# Building a binder along the edge of a target's strand

A binder for this site has to satisfy exposed backbone on a strand and nearby loops while covering a helical surface that mixes greasy and charged side chains. Any polar group it buries gives up water and needs a new partner.

The target is a putative restriction endonuclease domain-containing protein from Streptomyces, possibly just one domain of it. No binding measurements enter this account, and every structure and effect is a prediction.

Target sequence: MSVAATDHTGPWTVDQVLALPEDRTTRYELLGESLVMSPAPGLRHQRASRRLANILEAAAHAAGAPVEVLEAVNVTLPSGLVVPDIVVVDKAAATEDIVSIDADAVQLVVELVSPGNKTMDRKFKPMLYAEAAVPYFWRLEFDPAPRLIVSELDSGRYVESTTALAGAMTRIDAPFPVDIDPAGLPRQ

The starting design is a 90-residue minibinder: MKVKEFFEKAPDLVKEWIRNDEDEDFFFMMDNNADGTKLIRGLMLIDDDEDGDEYLYEIEFFFDKNGELEKIRKFFYVNGELVELEIEFL

Backbone model:
């Protein structure tokens, strides 16, 4: 954890968290005025993230969807500041020099569940994204075998519509058509 | 114990409390009060597959104005009901 984070006094603001020095071991997020600290992702997580982002980008291009697929960018929520593993955002909102994206431009958030972050990714982050009205939420579980849980927002909560199991191609139609077999995502 | 040292030791402190070596993890939040004191909260929620019960472990670490740990509170909830509370002063 950075010295700036440990020496900080008083409640945190979004601008103060964005101003924190880069930290190679800790990811910083803000829930209300509370600083949330998560370990940096490991190699399995990063490998899966890059591969899934590539699949999403290729599918978005093939569908002519006016979106951009980004990894580990700052997203401003009504309730704070988060760093989702993958976001699919309206292309018009993804300008070259901004440091954060407003949640109202986000169509899809994907979280890859990793050690040290399971409660946050499985329970708390979906609640935050639903409150921010993000239309689609996906969660990739690694163990015992890779699986992608696909959810869509319905009346203020996410409802699971599909689970893509490792070993078979699964068609997901929203936010755009994409075919995914999770088996290859974390593979070394 | 100072705040910096806390984050190196927190996983072991939690494991001693819950006596669980599984890969279920706490996430930690830090609240900084205007008076210079700090509160670090760890939370872990577990859904029991067999019984449908929901378990919440919450641990609070209170740091004084000098950054020294002075108090720990440990909460254990079953289905939203507080079942166990332990307070330790240092």
């Amino acid at each position: 954890m950075s010295v700036a984070a440990t020496d900080h006094t008083g409640p945190w603001t979004v601008d103060q968290v964005l101003a924190l020095p880069e930290d190679r071991t800790t990811r910083y997020e803000l829930l209300g005025e509370s600083l949330v600290m998560s370990p940096a992702p490991g190699l399995r997580h990063q490998r899966a993230s890059r591969r899934l982002a590539n699949i999403l980008e290729a599918a978005a291009h093939a569908a002519g969807a006016p979106v951009e697929v980004l990894e580990a960018v700052n997203v401003t929520l009504p309730s704070g500041l988060v760093v989702p593993d993958i976001v699919v955002v309206d292309k018009a909102a993804a300008t070259e020099d901004i440091v954060s994206i407003d949640a109202d431009a986000v169509q899809l958030v994907v979280e890859l569940v990793s050690p040290g972050n399971k409660t946050m990714d499985r329970k708390f982050k979906p609640m935050l994204y639903a409150e921010a009205a993000v239309p689609y939420f996906w969660r990739l579980e690694f163990d015992p075998a890779p699986r992608l849980i696909v959810s869509e927002l319905d009346s203020g909560r996410y409802v699971e519509s599909t689970t893509a199991l490792a070993g078979a191609m699964t068609r997901i139609d929203a936010p755009f058509p994409v075919d995914i077999d999770p088996a290859g995502l974390p593979r070394q | 114990m100072k705040v910096k040292e806390f984050f190196e030791k927190a996983p072991d402190l939690v494991k001693e409390w819950i006596r669980n070596d599984e890969d279920e993890d706490f996430f930690f939040m830090m609240d900084n009060n205007a008076d210079g004191t700090k509160l670090i909260r760890g939370l872990m929620l577990i859904d029991d597959d067999e019984d449908g019960d929901e378990y919440l472990y919450e641990i609070e670490f209170f740091f004084d104005k000098n950054g020294e740990l002075e108090k720990i509170r440990k909460f254990f909830y079953v289905n939203g009901e507080l079942v166990e509370l332990e307070i330790e002063f240092l």

Each variant is made from the template, meaning the best design so far, and compared with it. All edits are to the binder.

## The strand edge and its flanks

Binder F28, in the first strand, pairs backbone to backbone with target M37. Should F28K be considered a gain-of-binding variant?

No, it is predicted to lose binding and is set aside. The backbone pairing survives, and binder N32 and L45 gain contacts, but binder D25 loses its backbone hydrogen bond to target T119. The ring may support the strand in a way that flexible lysine cannot.

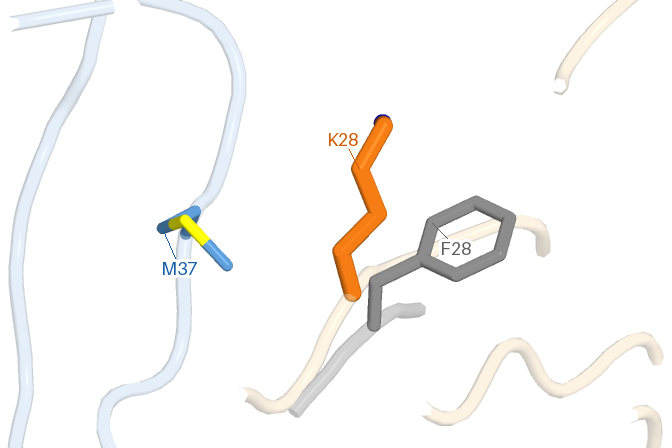
F28K beside target M37, with the old side chain gray, the new one orange and target residues blue. Each close-up shows one of several predicted models, with close polar atoms joined by dashes; the description keeps to bonds found in a majority of the models.

Binder D23 sits in a loop, with no lasting target contact. What does D23S do to binding?

It has essentially no predicted effect, so the template stands. Serine makes no lasting contact either, suggesting that this charge matters little to the interface.

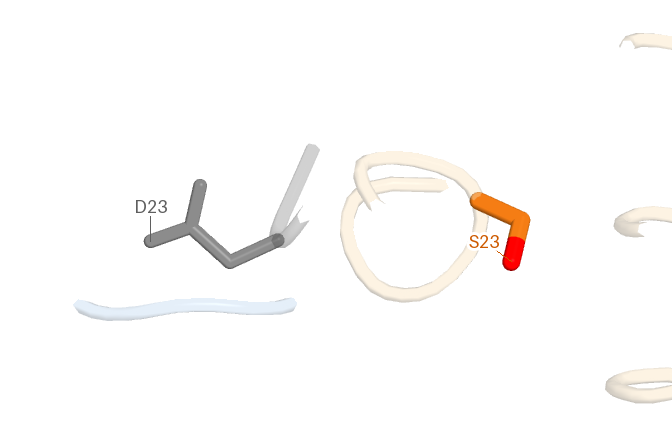
D23S, with the old binder laid onto the new pose and no target residue near enough to draw.

From the second strand, binder K38 hydrogen-bonds to the backbone of target T6 and H8. Does K38S retain less affinity than the template?

No, predicted affinity is about the same, and the edit is not kept. Serine loses those bonds, but binder N32 gains contacts with target T9 and W12, and binder N33 pairs with the backbone of target G10, perhaps compensating.

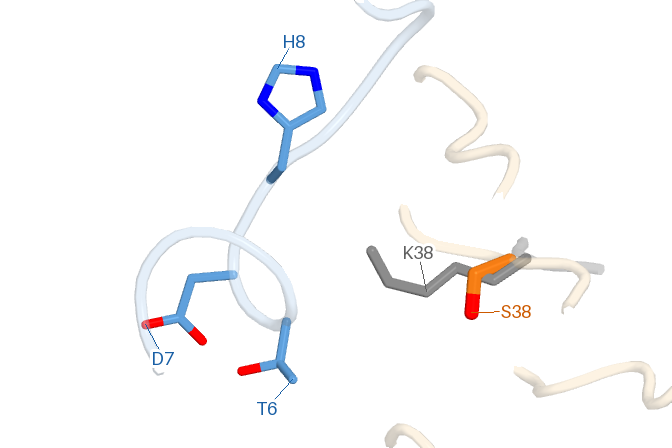
K38S near target T6, D7 and H8.

Binder F7, in the first helix, rests against target M1 and M37. Should F7M be a priority when choosing binders to make?

Not particularly: predicted binding is about level, so F7 stays. Methionine covers the same residues, with small contact changes elsewhere. A flexible hydrophobic chain can apparently stand in for the ring.

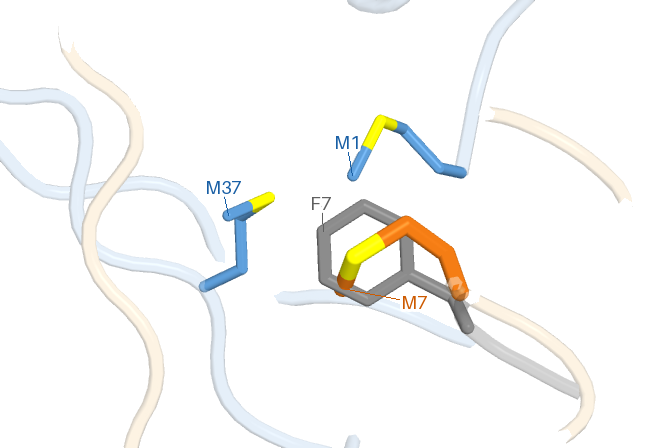
F7M against target M1 and M37.

## The second strand and its neighbors

Binder L43, in the second strand, only grazes target T119. Does L43S compromise binding?

Yes, the prediction is weaker, and leucine stays. Serine has no lasting target contact, and binder D25, K38 and L45 lose interactions with target T119, T6 and K123, respectively. Such scattered losses suggest that leucine helps hold the binder's sheet in shape.

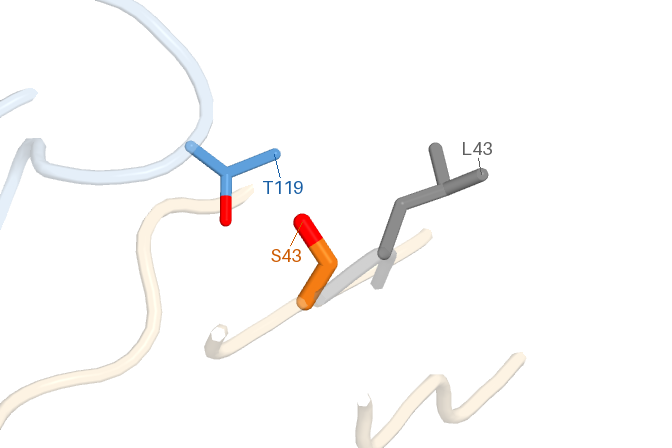
L43S near target T119.

Farther along that strand, binder L45 lies against target K123. Does L45I tend to improve or spoil binding?

It improves predicted binding and becomes the template. Isoleucine keeps K123, packs against target T119 and forms a backbone hydrogen bond to it. Binder N32 and N33 also engage target W12 and G10, respectively. Side chains branched at the beta carbon favor strands, so isoleucine may steady this stretch against the target's helix.

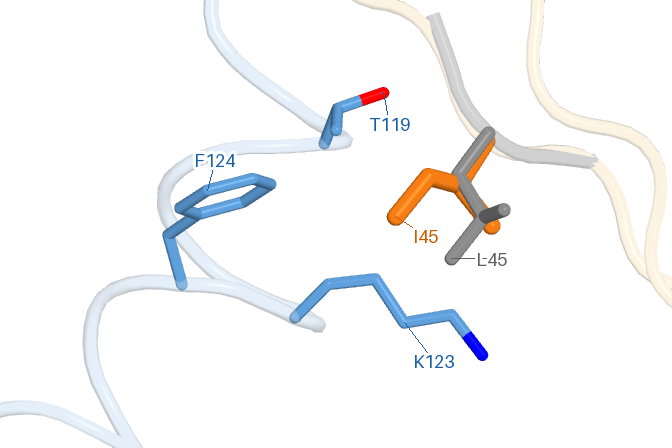
L45I beside target T119, K123 and F124.

Binder D31, in the first strand, hydrogen-bonds to target S34, which binder R41 in the second strand just brushes. Should D31L with R41N be considered a gain-of-binding variant?

No, predicted binding falls sharply, and both edits are dropped. Leucine lies against target E33 without the bond to S34, asparagine makes no lasting contact, and binder N32 and N33 let go of target W12 and G10. Replacing a polar partner with a hydrocarbon could be costly, but neither edit is tested alone.

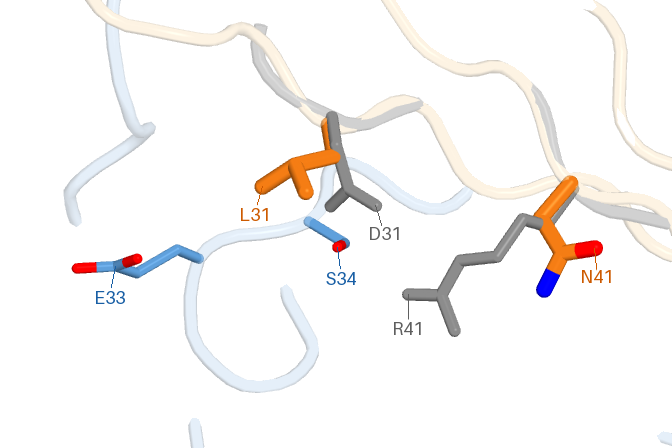
D31L and R41N near target E33 and S34.

## The first strand and the loop leading into it

Binder F27, in the first strand, nestles against target T119, M120 and F124. What does F27Y do to binding?

It severely impairs predicted binding and is discarded. The ring keeps M120 but trades T119 and F124 for target V36 and S38, while neighboring contacts rearrange. The added hydroxyl probably suits this largely hydrophobic patch poorly and displaces the ring.

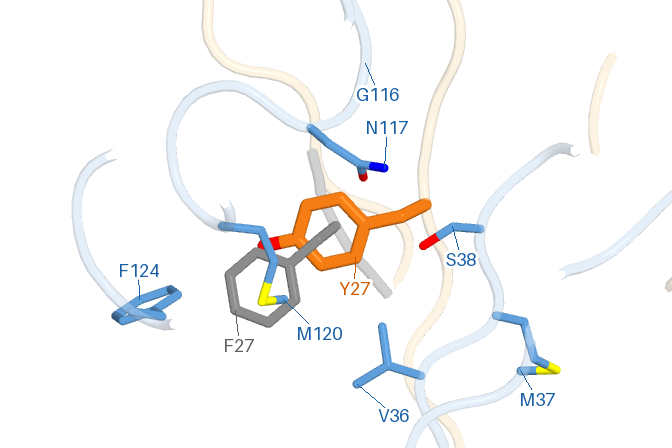
F27Y among target V36, S38, M120 and F124.

Binder M30 pairs with the backbone of target L35 and packs against target M37, while binder M44, in the second strand, skims target T119. Does M30L with M44Y retain less affinity than the template?

Yes, far less in the prediction, so neither is kept. Leucine preserves the M30 contacts and adds packing on L35, and tyrosine still only skims T119. The contacts do not explain the loss, and either edit could be responsible.

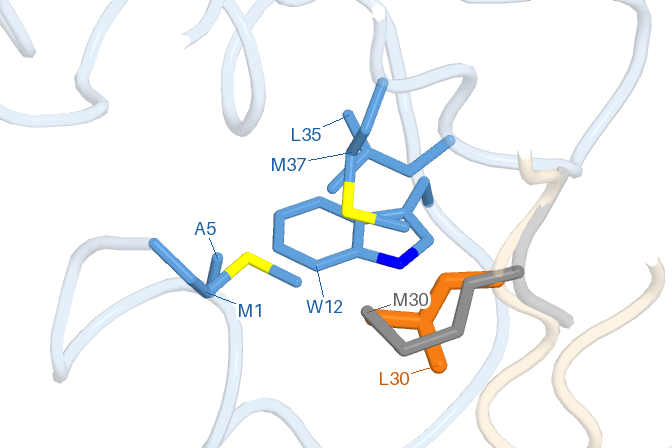
M30L near target M1, A5, W12, L35 and M37.

Binder F7 covers target M1 and M37. In the loop, binder D25 hydrogen-bonds to the backbone of target G116, N117 and K118. Should F7L with D25Y be a priority?

No, predicted binding drops steeply, and the template stands. The complex cannot be modelled with confidence, so its contacts are unknown. Tyrosine is unlikely to mimic a small carboxylate accepting bonds from backbone NH groups, but F7L may contribute too.

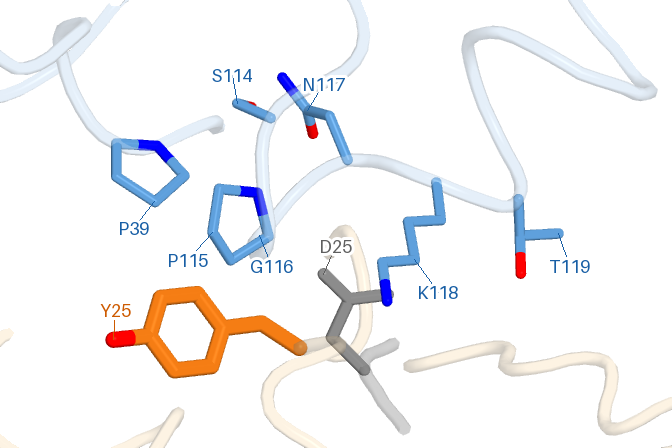
D25Y near target G116, N117, K118 and T119.

Binder N32, late in the first strand, lies against target H8, T9, G10 and W12, hydrogen-bonding to the H8 backbone and to W12. Does N32Q compromise binding?

Yes, predicted binding weakens, and the edit is dropped. Glutamine touches only G10, bonding to its backbone, although binder I45 gains target F124. The extra methylene probably carries the amide past its former partners.

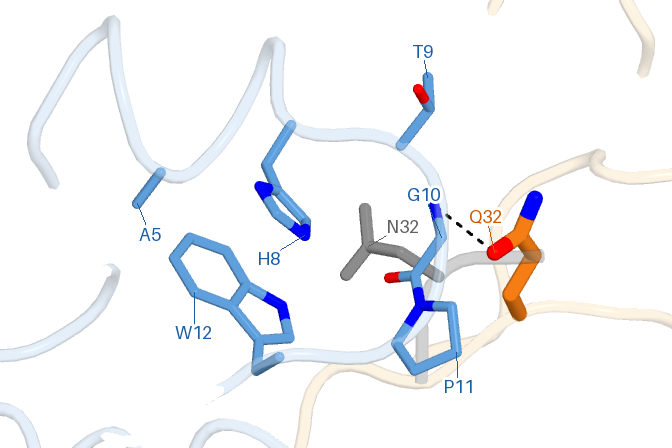
N32Q beside target H8, T9, G10 and W12.

With binder N32 still bonded to target H8 and W12, does N32S tend to improve or spoil binding?

It improves the prediction and joins the template. Serine gives up the H8 bond but still packs against H8 and T9, keeps the W12 bond and pairs backbone to backbone with target G10. Binder K38 also settles against target T6. Taken with the glutamine result, this suggests that a short polar side chain fits the target's loop best.

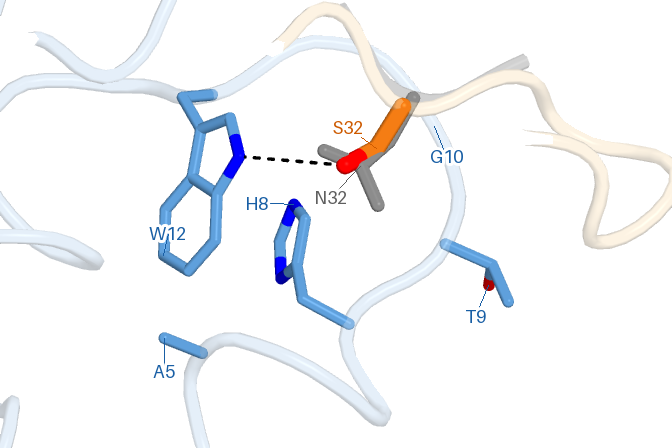
N32S beside target H8, T9, G10 and W12.

Binder D25 grips the backbone of target G116 through K118, and its own backbone bonds to target T119. Should D25E be considered a gain-of-binding variant?

No, the predicted loss is large, and aspartate stays. Glutamate loses all those bonds and lies against target P39 instead. Since the charge is unchanged, the target's loop seems to need a carboxylate at just the right reach.

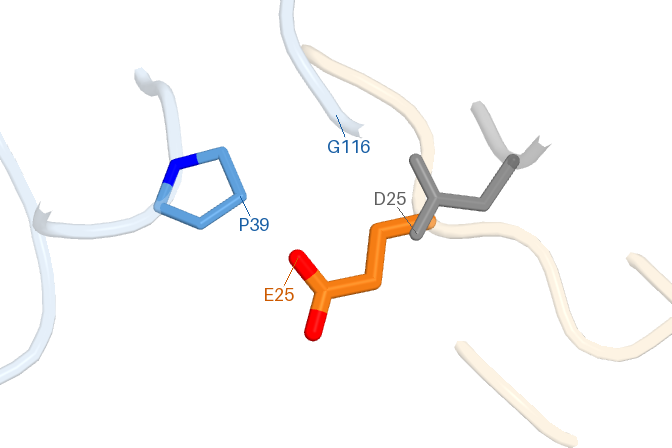
D25E near target P39 and G116, with the old binder laid onto the new pose.

## Aromatic positions and outer loops

Binder F28 pairs with the backbone of target M37, and binder A34, in the loop after the first strand, lightly touches target T9 and G10. What does F28Y with A34L do to binding?

The pair improves predicted binding, and both edits enter the template. Tyrosine keeps the backbone pairing, leucine packs against target G10 and P11, and binder D25 gains a salt bridge to target K118. Covering the proline with a larger hydrophobic group may help, but the two contributions cannot be separated.

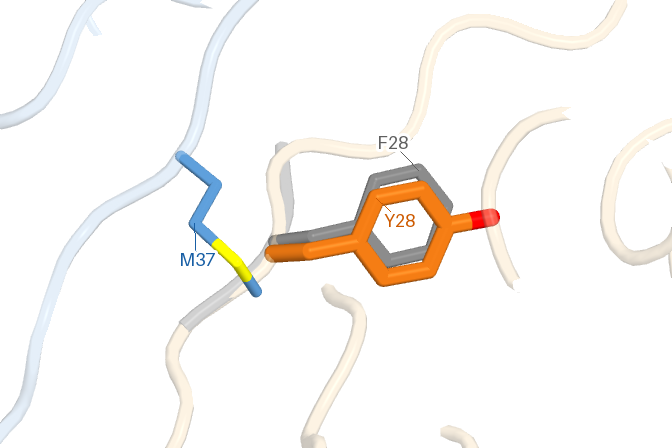
F28Y beside target M37.

Binder F27 sits on target T119, M120 and F124, and binder L34 on target G10 and P11. Does F27W with L34K retain less affinity than the template?

Yes, it is predicted to retain less and is set aside. Tryptophan keeps the old contacts and also reaches target L31 and V36. Lysine holds only P11, and binder D25 no longer packs against target G116. The larger ring may crowd the site, or lysine may cover the loop less well, so neither can be singled out.

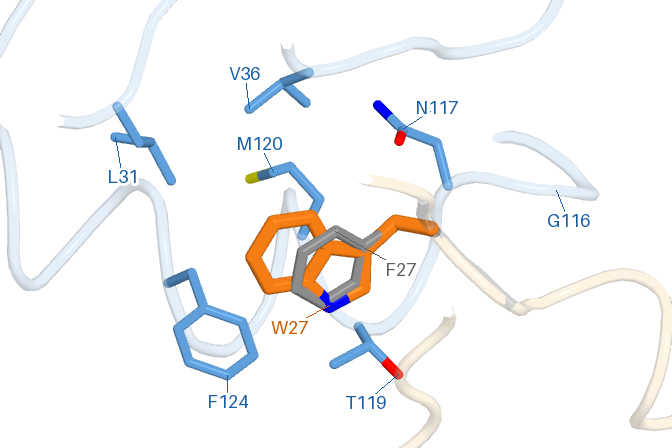
F27W among target L31, V36, T119, M120 and F124.

Binder D49 occupies a loop with no sustained target contact. Should D49Y be a priority?

Not particularly: predicted binding is about unchanged, and aspartate stays. Tyrosine finds no partner either, probably because this position is too far from the target.

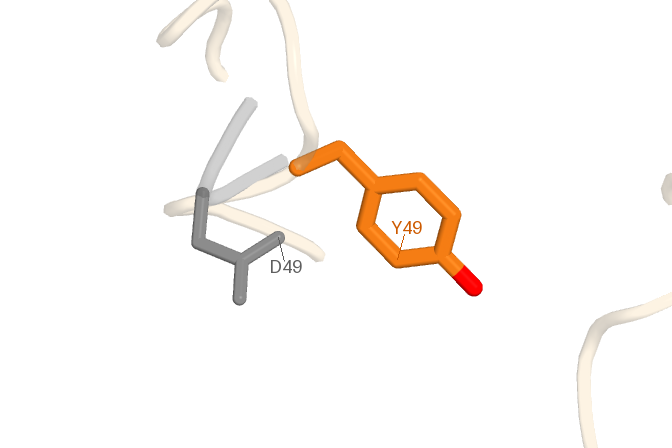
D49Y, with no target residue near enough to draw.

## The whole interface

The best design carries L45I, N32S, F28Y and A34L. It is predicted to bind far better than the starting design, with a confidently modelled interface.

Final sequence: MKVKEFFEKAPDLVKEWIRNDEDEDFFYMMDSNLDGTKLIRGLMIIDDDEDGDEYLYEIEFFFDKNGELEKIRKFFYVNGELVELEIEFL

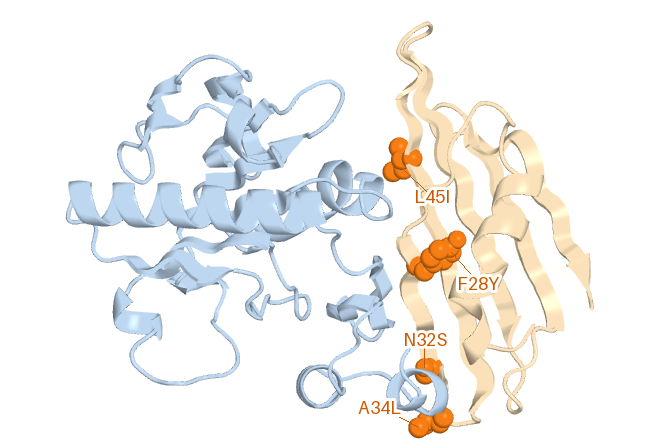
The final complex, with the target pale blue, the binder pale orange and the side chains that differ from the start as orange spheres.

The predictions favor a binder strand whose positions 28 and 30 pair with the backbone of target M37 and L35, with D31 bonding to target S34. On one side, they favor aspartate at 25 for the target's G116–K118 loop, phenylalanine at 27 for target T119, M120 and F124, and isoleucine at 45 against target T119 and K123. Binder D47 and E54 add salt bridges to that lysine, though neither is tested.

On the other side, they favor a small polar residue at 32 beside target H8 and W12, and accept phenylalanine or methionine at 7 over target M1 and M37. An aromatic at 28 and leucine at 34, over target P11, also appear suitable, though Y28 and L34 are supported only as a pair.

The predictions argue against lengthening the side chains at 25 or 32, adding a hydroxyl at 27, placing lysine at 28, or shrinking L43 to serine. Even an edit that preserves the chemistry can be costly here if it changes the reach.